# Minibinder variants against a Nymbaxtervirinae beta-sandwich protein

The target is the LtfC/p132/Gp6 beta-sandwich domain-containing protein from Nymbaxtervirinae.

Target sequence: MMNTSRSWNPEIPWRGLTIYKGQDIDIAFRLRLAQRDDDGRIIARVLWTPPDGTTAYFEAYGKGHAPIQIPCNLDGSQVSTHIERTVLDTIDNGDEFWLWIKTPDTTNGNPKPMTRGPVTRVDPPSA

Starting binder: MNITLIEKDGKQEDTDKKIEKLLKEWEKSKLKELNITEKFTFLDPKGDYKIEKTTKYHFKKEEKQ

Predicted starting complex, target first:
Amino acid sequence: MMNTSRSWNPEIPWRGLTIYKGQDIDIAFRLRLAQRDDDGRIIARVLWTPPDGTTAYFEAYGKGHAPIQIPCNLDGSQVSTHIERTVLDTIDNGDEFWLWIKTPDTTNGNPKPMTRGPVTRVDPPSA
Amino acid sequence: MNITLIEKDGKQEDTDKKIEKLLKEWEKSKLKELNITEKFTFLDPKGDYKIEKTTKYHFKKEEKQ
Repeated sequence: MMNTSRSWNPEIPWRGLTIYKGQDIDIAFRLRLAQRDDDGRIIARVLWTPPDGTTAYFEAYGKGHAPIQIPCNLDGSQVSTHIERTVLDTIDNGDEFWLWIKTPDTTNGNPKPMTRGPVTRVDPPSA
Repeated sequence: MNITLIEKDGKQEDTDKKIEKLLKEWEKSKLKELNITEKFTFLDPKGDYKIEKTTKYHFKKEEKQ
């Protein structure tokens, strides 16, 4: 397979996460990469094949707490996790939710973002 | 109750409003569980990669004493 992991664009598309009190959530992301011809035209979108040893995690950032990391399962091009309501309850309205991908071929070990977005909590006032 | 929401162009506000409405209607009902599947596709600005996001929201009513 031609250089698909190096073709991965680190620019982060914006998509938020809405949390409702009392819910559990299953989240899955599947990544396809563009293949381009010599003129730069997109001729196909193929499933990303991560290098062996790639890991993924979600992270919630907020000003009032340490980052909350949630490990993910990586199965081919799909990153997924199940988040219990007790963990979701620790994430604040206005936090940023990031999906990080870490491949084994980086010498600095820096993860690269796949997507991010704001967290919106929809909690009833006294429930 | 199982409901699937699909958004082609990916406006999060529209999906959020639908989920909030379904949740309010479910809370008034006698149904004990609500499961909502949201599917959304988005691209980076240059079109180099496409992300397909699937979110499953699981709601259960707590048993009353």

Every structure and binding effect described here is computed rather than measured.

1. The first mutant changes the binder's F to L at position 40 and F to A at position 59, and it ranks level with the start. F40, in strand 2, rests against target R15, whereas leucine finds no lasting partner. In strand 3, alanine keeps F59's contact with target Q23 but no longer reaches Y20. Neither ring seems essential, though new contacts with target T18 may offset their loss. The start remains the working design.

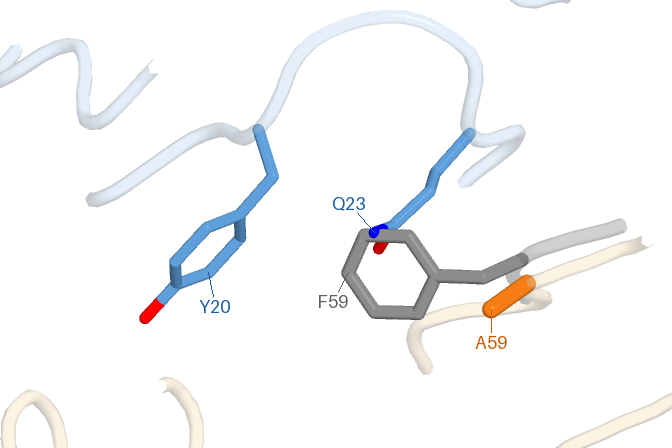
F to A at position 59 beside target Y20 and Q23, with the old side chain gray, the new one orange and target residues blue. The close-ups each come from a single predicted structure, whose polar contacts are dashed; the text follows the consensus of the predictions, so the two can differ.

2. With T to I at position 55 and Y to F at position 57, predicted affinity holds steady. Residue 55 only grazes the target in either form. Phenylalanine at 57 still lies against target Y20 and I25, losing just Q23, which suggests the hydroxyl is dispensable in this background. Neither mutation is kept.

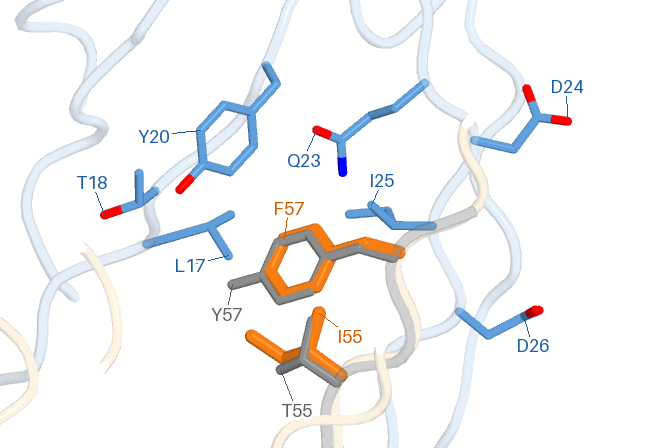
T to I at position 55 and Y to F at position 57, with target residues including Y20, Q23 and I25.

3. K to R at position 53 is predicted to boost binding. The lysine, in strand 3, hydrogen-bonds to the backbone of target G16 and touches F29. Arginine does both and also lies against target L17 and I27. Its broad, flat guanidinium probably fills this site better, despite the like charge of target R15 nearby. Binder E7 also gains a salt bridge to that R15, and binder Y57 a hydrogen bond to the backbone of target T18. This mutant becomes the working design.

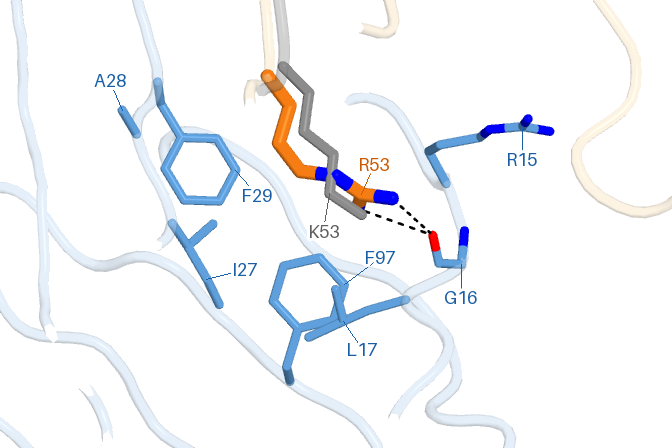
K to R at position 53 among target R15, G16, L17, I27 and F29.

4. Changing Q to E at position 12 leaves the ranking much as it was. This helix glutamine touches target R15 and hydrogen-bonds to T18 and the G16 backbone, while glutamate merely brushes R15. A carboxylate cannot donate hydrogen bonds as an amide does, but the contacts do not explain why the loss costs so little. Q12 stays.

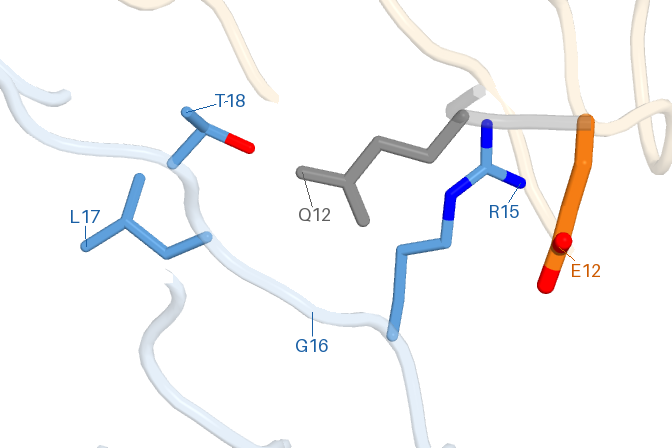
Q to E at position 12, next to target R15, G16 and T18.

5. When G to D at position 47 is paired with Y to I at position 57, the modelled interface deteriorates. In the loop, aspartate trades glycine's backbone hydrogen bond to target R45 for a salt bridge, and adds contacts with target R36 and I42. Isoleucine at 57 keeps target Q23 but loses T18, Y20 and I25. Since phenylalanine is tolerated there, losing the ring is a plausible cause, although replacing a flexible glycine could also strain the loop. Both mutations are dropped.

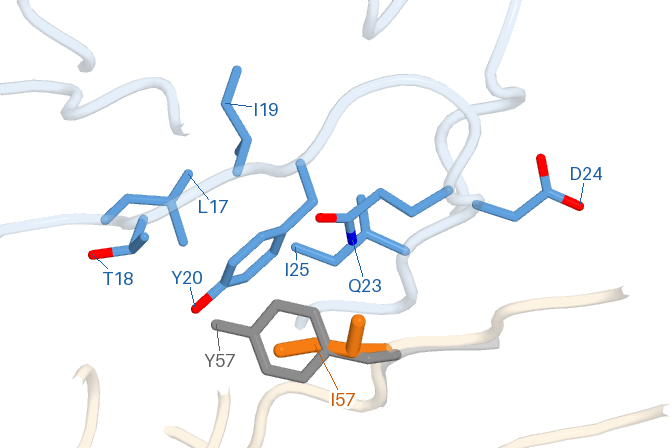
Y to I at position 57, with target T18, Y20, Q23 and I25.

6. D to E at position 16 makes no real difference to predicted affinity. Either acid hydrogen-bonds from the binder's helix to target T18, so the site appears to accommodate an extra methylene without profiting from it. The working design keeps aspartate.

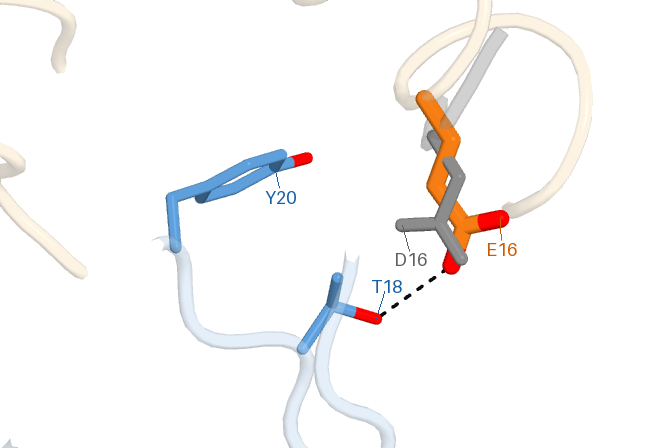
D to E at position 16 near target T18 and Y20.

7. A mutant carrying D to E at position 48 and K to W at position 56 ranks alongside the working design. Both positions retain their backbone pairing, with target A34 and D26 respectively. Glutamate loses the salt bridge to target R36, while tryptophan spreads over target D26, I27 and A28. Gain and loss may cancel, or the backbone bonds may matter more than either side chain. The pair is not carried forward.

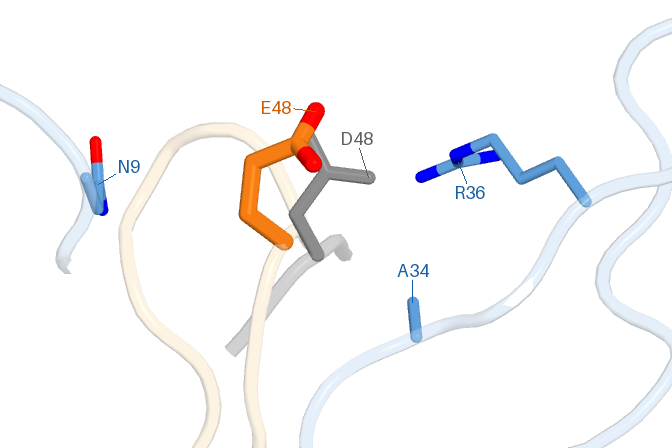
D to E at position 48, with target N9, A34 and R36.

8. After E to K at position 20, the modelled interface is neither better nor worse. Glutamate on this part of the helix scarcely reaches target V122, and lysine settles against it. Indifference to a charge reversal suggests a peripheral position, and E20 is retained.

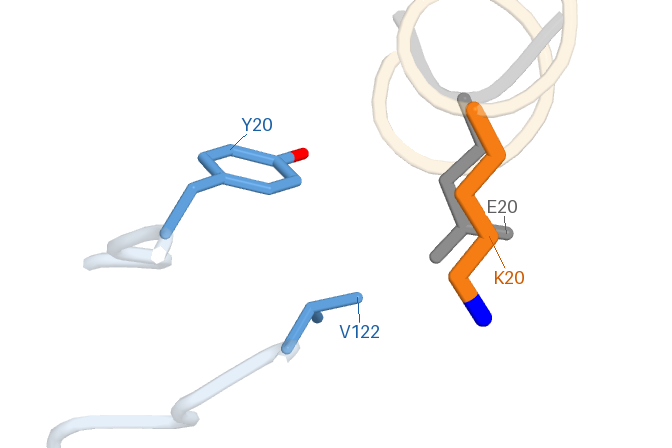
E to K at position 20 beside target Y20 and V122.

9. Y to I at position 49 is predicted to leave binding about the same. Isoleucine gives up tyrosine's contact with target N9 but still covers L31 and L33. A branched aliphatic side chain apparently serves these leucines as well as a ring does. The tyrosine remains.

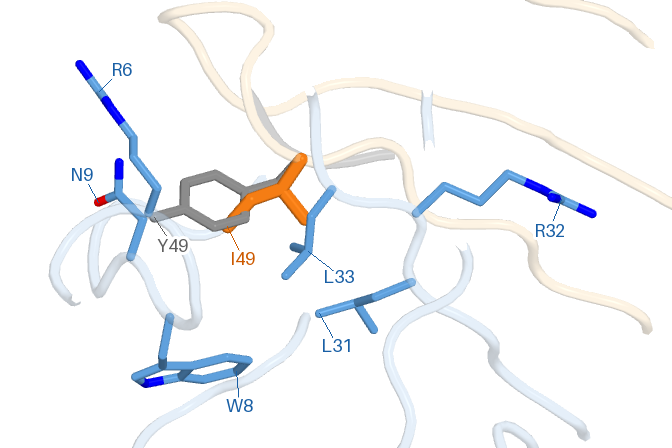
Y to I at position 49, with target N9, L31 and L33.

10. The ranking hardly moves with L to M at position 23. Both side chains reach from the helix to the ring of target Y20, as one might expect of hydrophobic residues of similar size. The working design is unchanged.

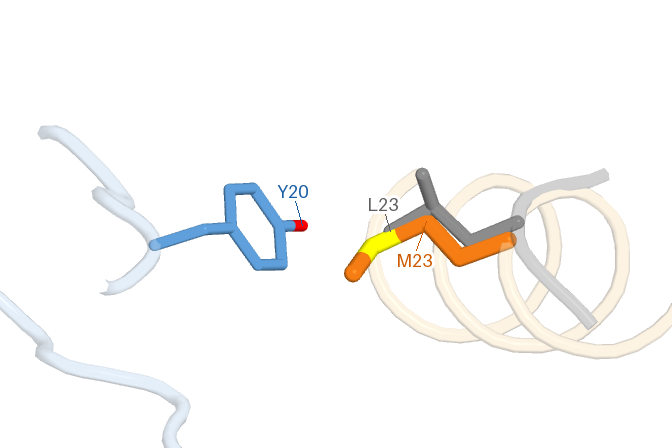
L to M at position 23 against target Y20.

11. Shortening E to D at position 52 keeps predicted affinity level. The backbone pairing with target R30 survives, and aspartate forms salt bridges with both R30 and R32, where glutamate bridges only R32. It also loses glutamate's packing against R32, which may balance the gain. E52 stays.

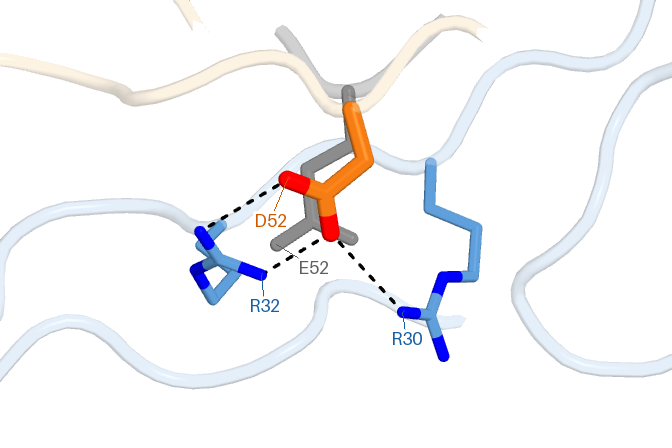
E to D at position 52, with target R30 and R32.

12. The next mutant combines F to S at position 40 with L to K at position 43, and it ranks higher. Serine abandons the phenylalanine's contact with target R15. Lysine lies along target R45, which leucine only skims, although this brings like charges together. Elsewhere, binder D44 and Y49 meet target P13, and binder K60 gains a backbone hydrogen bond to target Q23. The local contacts do not explain the benefit, which may be indirect and cannot be assigned to either mutation alone. Both enter the working design.

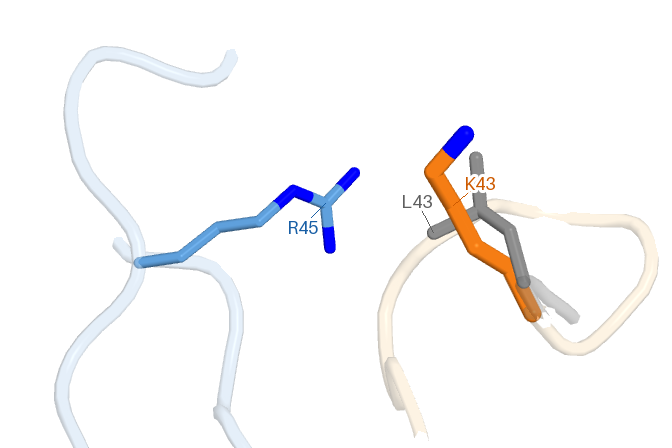
L to K at position 43 beside target R45.

13. With E to W at position 7 and D to E at position 16, predicted affinity falls. Tryptophan forfeits E7's salt bridge to target R15 and makes no stable contact in its place, while residue 16 still holds target T18. Binder K60 also loses its bond to target Q23. Because the mutation at 16 is neutral alone in mutant 6, on an earlier background, the tryptophan is the likelier cause. Neither is kept.

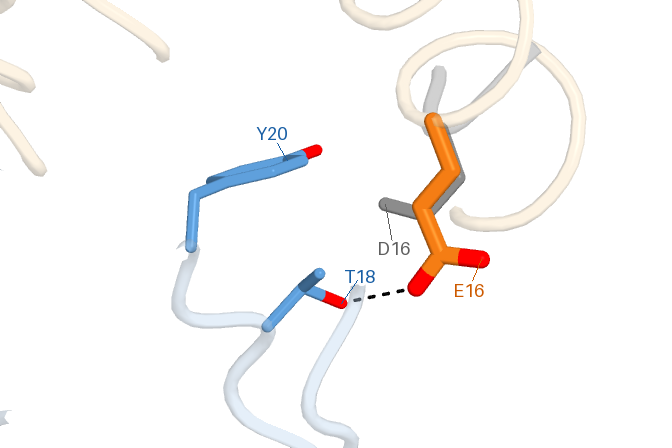
D to E at position 16, shown with target T18 and Y20.

14. Replacing E with R at position 38 improves the modelled interface. Glutamate here in strand 2 has no steady partner, and arginine only just reaches target T18, so direct contact explains little. Meanwhile, binder D9 takes over from E7 in the salt bridge to target R15, hinting that the charge reversal acts through its surroundings. R38 joins the working design.

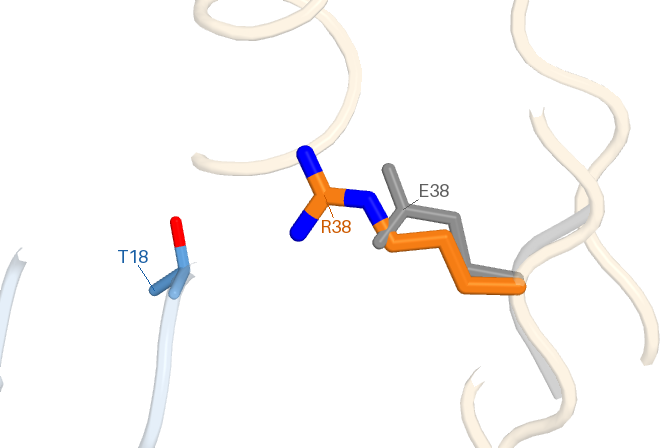
E to R at position 38 near target T18.

15. K to F at position 43 has no appreciable effect on predicted binding. Phenylalanine removes the positive charge beside target R45, leans on that arginine, and makes a backbone hydrogen bond to target R15. These changes look favorable, so the flat result suggests that the lysine's repulsion costs little. K43 is retained.

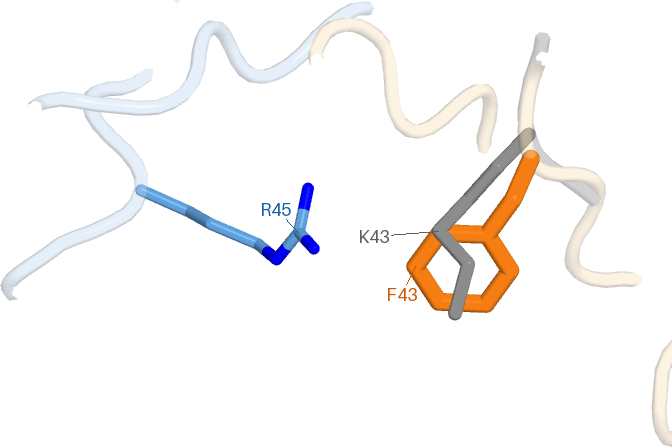
K to F at position 43, with target R45.

16. K to I at position 43 ranks about equal to the working design. Isoleucine also removes the like charge near target R45 and gains the backbone bond to target R15, while binder Q12 loses its hydrogen bond to target T18. Position 43 seems to accept quite different side chains, and the lysine stays.

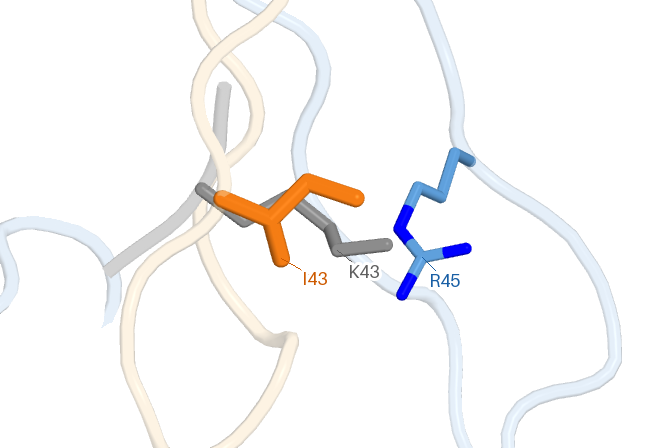
K to I at position 43, with target R45.

The best design overall is mutant 14, which ranks far above the start. It carries E to R at position 38, F to S at position 40, L to K at position 43 and K to R at position 53.

Final binder: MNITLIEKDGKQEDTDKKIEKLLKEWEKSKLKELNITRKSTFKDPKGDYKIERTTKYHFKKEEKQ

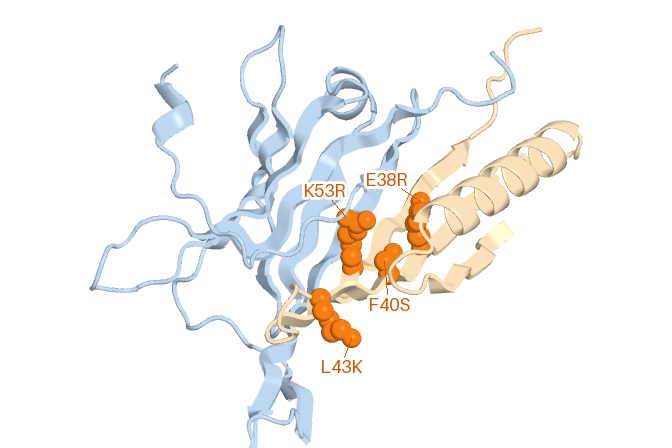
The final complex, with the target pale blue, the binder pale orange and the side chains that differ from the start as orange spheres.

The predictions favor a binder that extends the target's sheet, with the backbone of binder residues 48 to 58 pairing along target A34 to D24. On this strand they prefer arginine to lysine at 53, where it reaches target G16, L17, I27 and F29. Hydrophobic side chains at 49 and 51 cover the patch around target L31, and an aromatic ring at 57 appears to suit target Y20 and I25. The binder's helix adds nonpolar contacts to target Y20 from positions 19 and 23, and a hydrogen bond to target T18 from either acid at 16.

Around this core, the favored models set acids against the target's arginines: binder 52 against R32, 48 against R36, and 7 or 9 against R15. They also favor arginine at 38 and the pairing of serine at 40 with lysine at 43, though phenylalanine or isoleucine does about as well at 43. The changes to avoid, each inferred from a double mutant, are a bulky residue at 7 that leaves target R15 without an acidic partner, and loss of the ring at 57 together with the loop glycine at 47.